The site on this target, an aldehyde-activating protein from Gammaproteobacteria, posed a problem of mixed chemistry. Valines, a proline and aromatic rings lay among acidic side chains and exposed backbone, so a binder had to cover nonpolar surface without leaving the neighbouring polar groups unpaired. All structures and binding effects described here came from computation, and none was measured.

Target sequence: MKPGGCFCGTIRYEIGDGDYTTANCHCTMCRRTSGAPYVTWLVVPKDEFRYTAGEVTVLESSDRGTRYFCNRCGTPVACVTVAHPDVVDVTLGSLDAPEAFTPTFEVYTDTRLPWAHQRD

Starting design, a 68-residue minibinder: GYEGYYYTLAELQRKIRKEKDPEKRRLLQEAFRIYYQLGERLPSGRITEEEAYEMFRRFREIMRKVEQ

The binder's first helix began against target D86 and ran past target P45 toward D19 and E48. Its second helix crossed target V43, H84, F105 and V107, and the following loop reached target Y108 and D110. Each round made substitutions in the baseline, meaning the best binder design up to that point.

## Round 1: positions 13 and 32

With Q13L+F32L adopted, the target was predicted to be held more weakly. Binder Q13 had hydrogen-bonded to the backbone of target D19 and touched Y20, whereas leucine lay against target V43. At binder position 32, leucine kept target T21 but exchanged V43 for F105. Losing either the hydrogen bond or the aromatic ring could have been responsible.

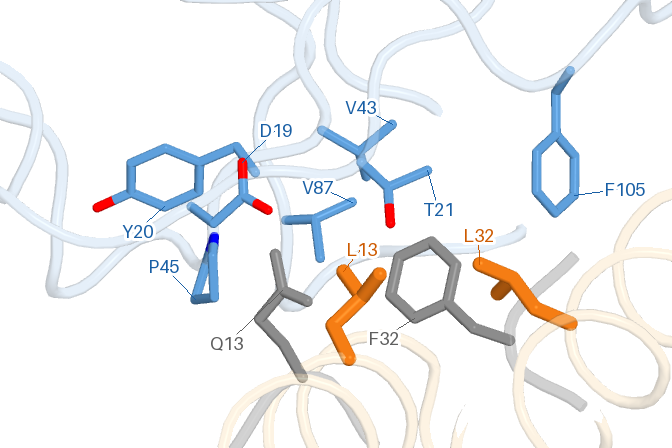
Q13L+F32L, with old side chains in gray, new ones in orange and target residues, including D19, T21 and V43, in blue. The close-ups each come from a single predicted structure, whose polar contacts are dashed; the text goes by what most predictions agree on, which may be fewer bonds.

## Round 2: positions 29, 40 and 53

The mutant was Q29T+E40I+Y53D; predicted binding was roughly preserved, and the baseline stayed. Binder positions 29 and 53 had no steady contact before or after. Isoleucine at 40 packed against target Y108 and kept the backbone hydrogen bond to it, suggesting that the glutamate's charge was dispensable.

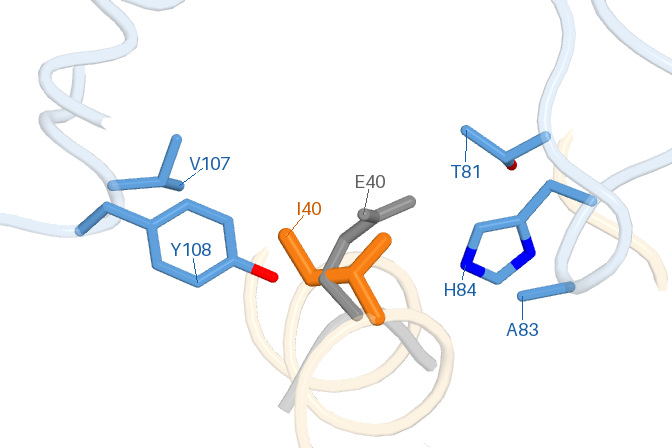
E40I near target H84, V107 and Y108.

## Round 3: positions 10, 39 and 43

A10Y+G39L+P43K, when placed in the baseline, shifted predicted binding sharply for the worse. Binder A10 had sat against target P45 and D86, G39 had grazed target R64, A83 and H84, and P43 had rested on target R64. Larger side chains may have crowded these places, but the mutant could not be positioned reliably enough to tell.

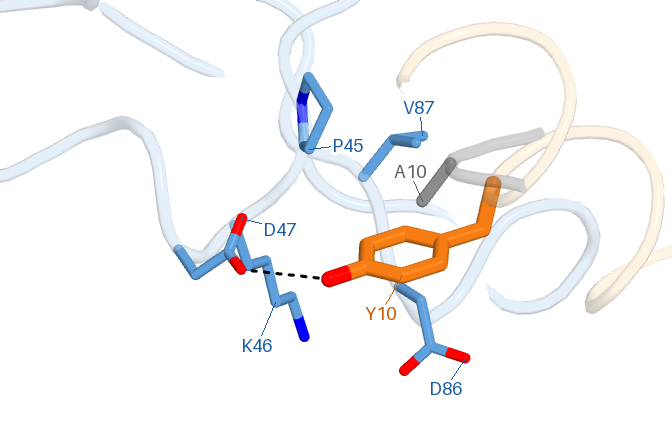
A10Y near target P45, D47 and D86.

## Round 4: positions 10 and 46

Adopting A10R+R46W was expected to loosen the hold on the target. Binder R10 kept the alanine's contacts and added a salt bridge to target D47. However, binder W46 lost the arginine's packing on target Y108 and its salt bridge to D110, while binder R17 let go of target D19 and E48. The new ion pair apparently did not repay these losses.

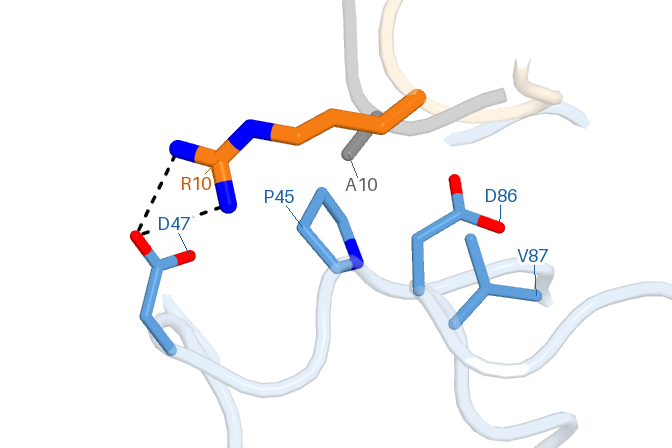
A10R beside target P45, D47 and D86.

## Round 5: positions 9 and 46

The mutant was L9S+R46Y; computed binding was diminished. Binder L9 had covered target H84 and V87, and binder R46 had paired with target D110. Serine offers little nonpolar surface and tyrosine no positive charge, so both were plausible causes, although no dependable model of the complex emerged.

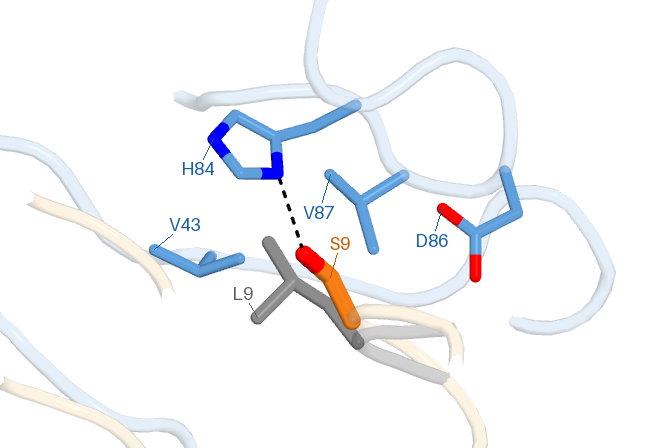
L9S near target H84, D86 and V87.

## Round 6: positions 9, 37 and 46

L9D+Q37H+R46K, introduced into the baseline, gave a large unfavorable shift in predicted binding. The original binder residues had contacted target H84 and V87 (L9), V107 (Q37), and Y108 and D110 (R46). The new arrangement was uncertain, but an aspartate on a nonpolar patch next to target D86 was a reasonable suspect.

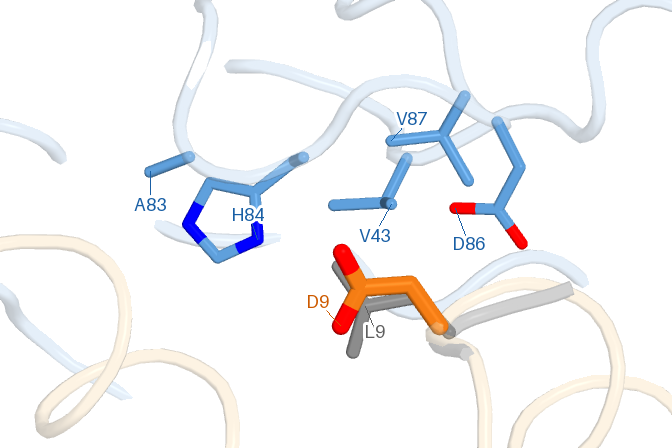
L9D with target V43, H84, D86 and V87.

## Round 7: positions 10, 40 and 43

With A10F+E40T+P43W adopted, the target was predicted to be held far more weakly. Large rings replaced compact residues that had faced target P45, D86 and R64, and threonine shortened the side chain beside target Y108. Crowding was a possible cause, though the binder's placement was too doubtful to show it.

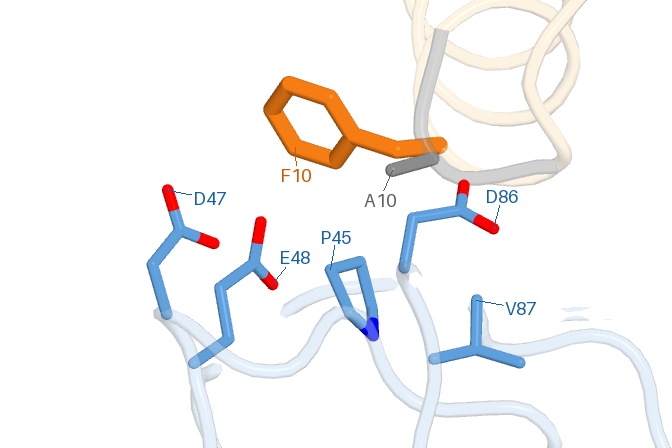
A10F near target P45, D86 and V87.

## Round 8: positions 14, 32 and 40

The mutant was R14A+F32Y+E40V; modelled binding was greatly diminished. Binder R14 had lacked a steady contact, F32 had lain on target T21 and V43, and E40 on target Y108. The added hydroxyl at 32 or the shorter reach at 40 may have fitted poorly, but no trustworthy structure was available to check.

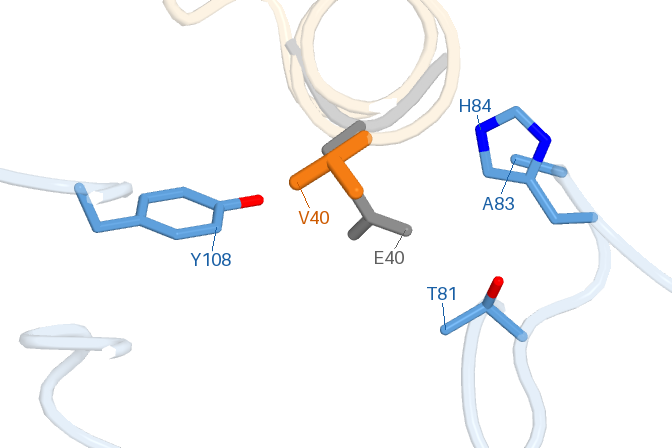
E40V near target T81, H84 and Y108.

## Round 9: positions 13, 16 and 33

Q13L+I16R+R33E, when placed in the baseline, shifted predicted binding strongly for the better, and all three were carried forward. Binder L13 gave up the hydrogen bond to target D19 and packed against Y20 and P45. Binder R16, replacing an isoleucine with no steady contact, formed a salt bridge to target D19 and a hydrogen bond to T21. Binder E33 stayed on target F105 and added a hydrogen bond to T104.

Binder R14 also engaged target P45 and D47. Both that change and Q13L had appeared in the unfavorable first round, so the new polar contacts were likely contributors here, though no substitution was tested alone.

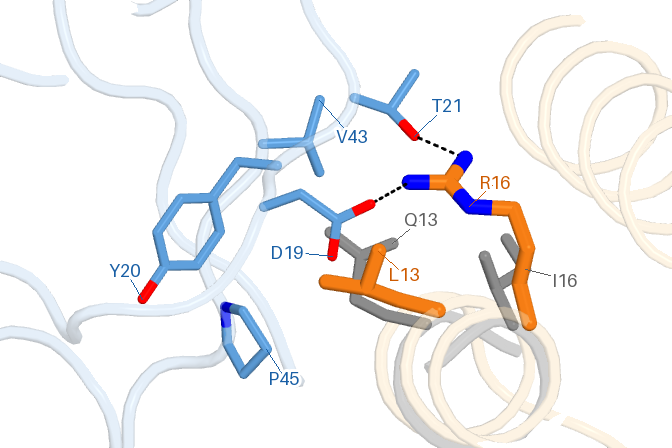
Q13L+I16R with target D19, Y20, T21 and P45.

## Round 10: positions 33, 36 and 43

Adopting E33L+Y36W+P43F was expected to leave the target held about as tightly, and the baseline was retained. Binder L33 kept target F105 but lost the bond to T104. Binder W36 lacked the tyrosine's hydrogen bond to target D89 and packed against H84, V107 and Y108, while binder F43 moved from target R64 to V82 and A83. New packing may have balanced the lost hydrogen bonds.

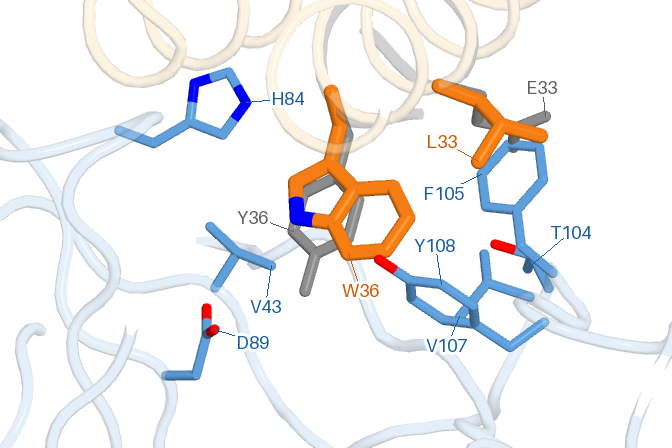
Y36W+E33L among target H84, D89, T104 and F105.

## Round 11: positions 14, 33 and 46

The mutant was R14K+E33I+R46W; predicted binding was reduced. Binder R14 had bridged to both target D47 and E48, but lysine reached only D47. Binder I33 traded the bond to target T104 for packing on T21, and binder W46 kept target Y108 without pairing with D110. Each substitution removed a polar interaction, which together could explain the decline.

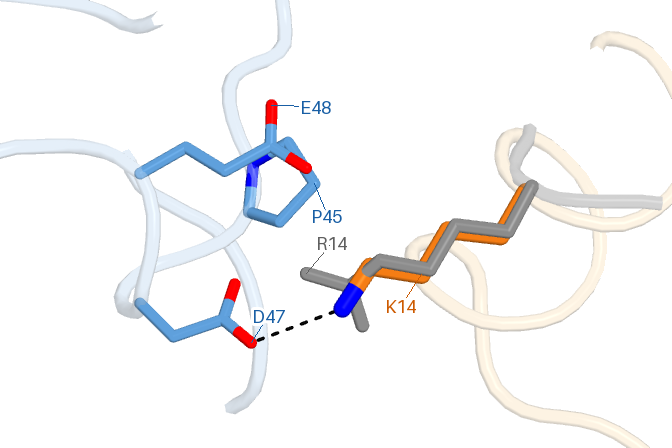
R14K beside target P45, D47 and E48.

## Round 12: positions 40 and 43

E40I+P43A, introduced into the baseline, shifted computed binding favorably, and both were kept. Binder I40 lost a side-chain hydrogen bond to target Y108, retained the backbone one, and packed against V107 as well as Y108. Binder A43 only brushed target R64, where proline had packed, and binder Y35 gained a backbone hydrogen bond to target H84.

E40I had been part of a neutral set in round 2. Replacing a helical proline with alanine may therefore have helped the second helix settle, although the baseline had also changed since then.

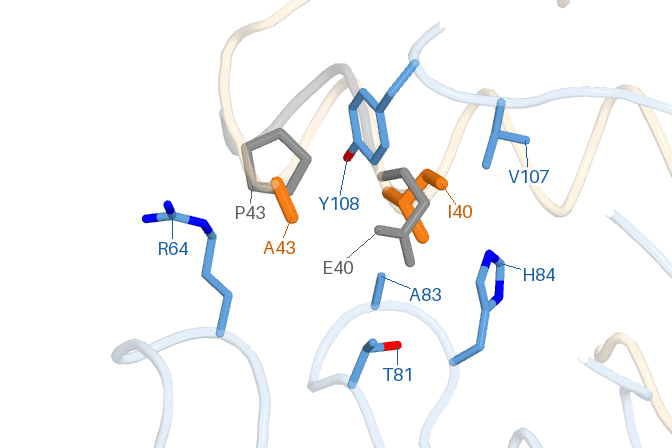
E40I+P43A with target R64, A83, V107 and Y108.

## Round 13: positions 4, 10 and 44

With G4E+A10S+S44A, the target was predicted to be held about equally tightly, and the set was not kept. Binder position 4 still made no steady contact. Binder S10 added hydrogen bonds to target D86, while binder A44 lost the serine's bond to target Y108 and touched R64. These changes may have cancelled, and serine appeared small enough for position 10.

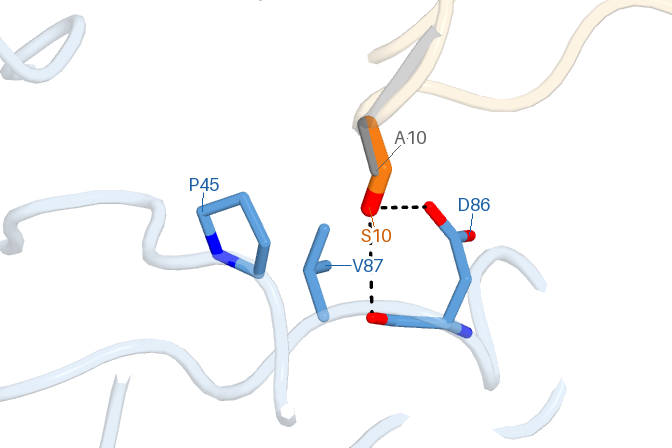
A10S beside target P45, D86 and V87.

## Round 14: positions 36, 44 and 46

The mutant was Y36N+S44W+R46F; predicted binding fell steeply. Binder Y36 had spanned target V43, D89, F105 and V107 and hydrogen-bonded to D89, but asparagine kept only the backbone bond to target H84. Binder W44 traded the bond to target Y108 for contact with R64, and binder F46 had no steady partner. Emptying the centre of the interface while releasing its edge probably accounted for the size of the loss.

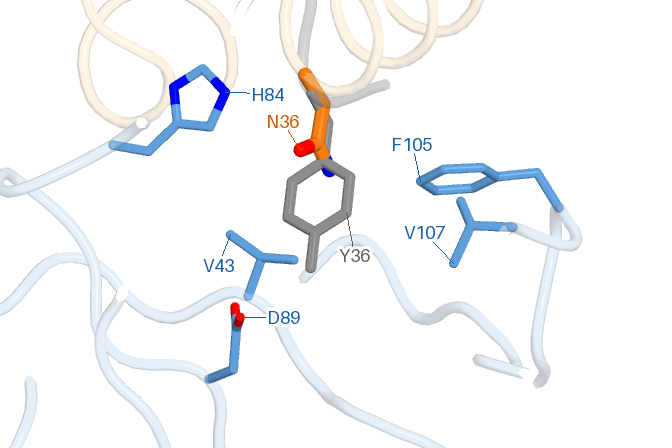
Y36N among target V43, H84, D89, F105 and V107.

## Round 15: positions 9 and 10

L9I+A10I, when placed in the baseline, shifted modelled binding very unfavorably. Both isoleucines still packed, binder I9 against target H84 and V87 and binder I10 against target P45, D86 and V87. Yet both positions lost their backbone hydrogen bonds to target D86. Side chains branching so near the backbone may have held the start of the helix away from that aspartate.

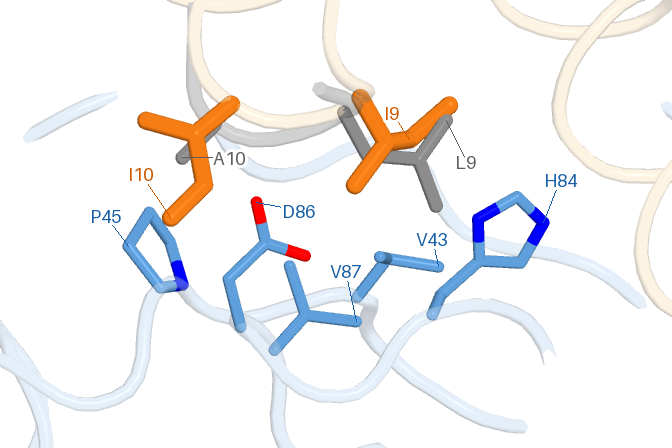
L9I+A10I with target P45, H84, D86 and V87.

## Round 16: positions 14 and 41

Adopting R14E+R41E was expected to weaken the hold on the target. Binder E14 lost the arginine's packing on target P45 and its salt bridges to D47 and E48, whereas binder position 41 merely skimmed target Y108 in either form. Reversing the charge opposite two acidic residues was thus the likelier cause.

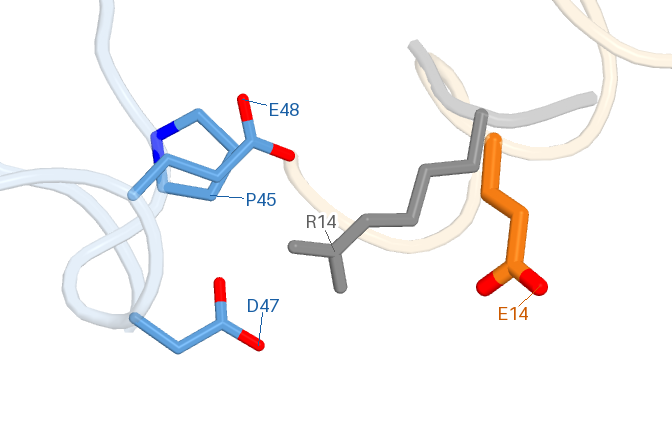
R14E near target P45, D47 and E48.

## Round 17: positions 33, 37 and 39

The mutant was E33I+Q37E+G39V; computed binding was much diminished. Binder I33 lost the bond to target T104 but packed more widely, E37 bonded to the backbone of target Y108, and V39 met target A83 and H84. These contacts alone did not explain the drop. Valine may have displaced the helix, since binder Y35 lost its backbone bond to target H84 and binder Y36 left target F105.

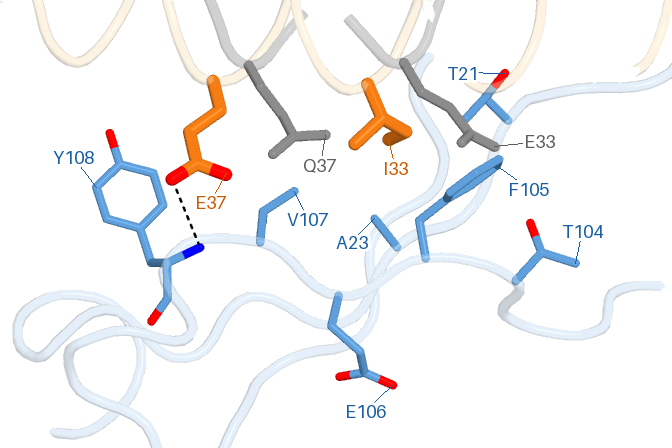
E33I+Q37E with target T104, F105, V107 and Y108.

## Round 18: positions 9, 16 and 37

L9H+R16Q+Q37H, introduced into the baseline, moved predicted binding sharply downward. Binder H9 kept target H84 and D86 but lost V87, and binder Q16 no longer hydrogen-bonded to target T21. Binder H37 exchanged packing on target F105 for a bond to the E106 backbone, while binder Y35 came away from target H84. The damage may have been shared between both helices.

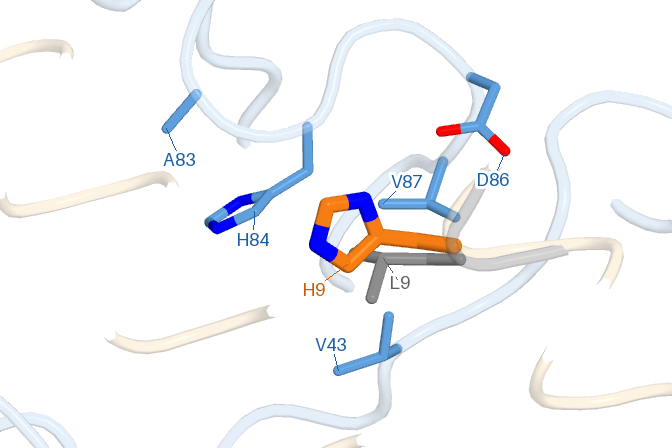
L9H near target H84, D86 and V87.

## The resulting design

The best design carried Q13L+I16R+R33E from round 9 and E40I+P43A from round 12. It was predicted to bind far better than the start, and its interface was modelled with confidence.

Final sequence: GYEGYYYTLAELLRKRRKEKDPEKRRLLQEAFEIYYQLGIRLASGRITEEEAYEMFRRFREIMRKVEQ

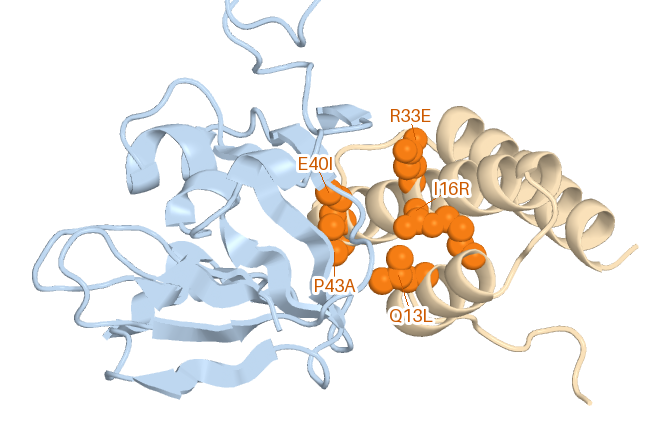
The whole final complex, with the target in pale blue, the binder in pale orange and the side chains that differ from the start as orange spheres.

## What the target wanted

Because substitutions always came in groups, the preferences at single positions remained inferences. On the binder's first helix, the predictions favored leucine at 9 against target H84 and V87, and a small alanine or serine at 10, with both backbones bonded to target D86. They also favored binder L13 on target Y20 and P45, accompanied by arginines at 14, 16 and 17 facing target D19, T21, D47 and E48.

On the binder's second helix, they favored phenylalanine at 32 over target T21 and V43, and a large aromatic at 36, where tryptophan appeared an acceptable alternative to tyrosine. Glutamate at 33 suited target T104 and F105, though leucine was tolerated in one combination. Binder Q37 and I40 covered target V107, with alanine at 43 further along the helix, and binder R46 paired with target D110 from the loop.

The predictions disfavored every set that replaced binder L9, R14, F32, Q37 or R46, put a bulky or branched residue at 10 or 39, or removed the ring at 36. Added packing was no guarantee of better predicted binding, particularly when backbone hydrogen bonds or salt bridges were lost along the way.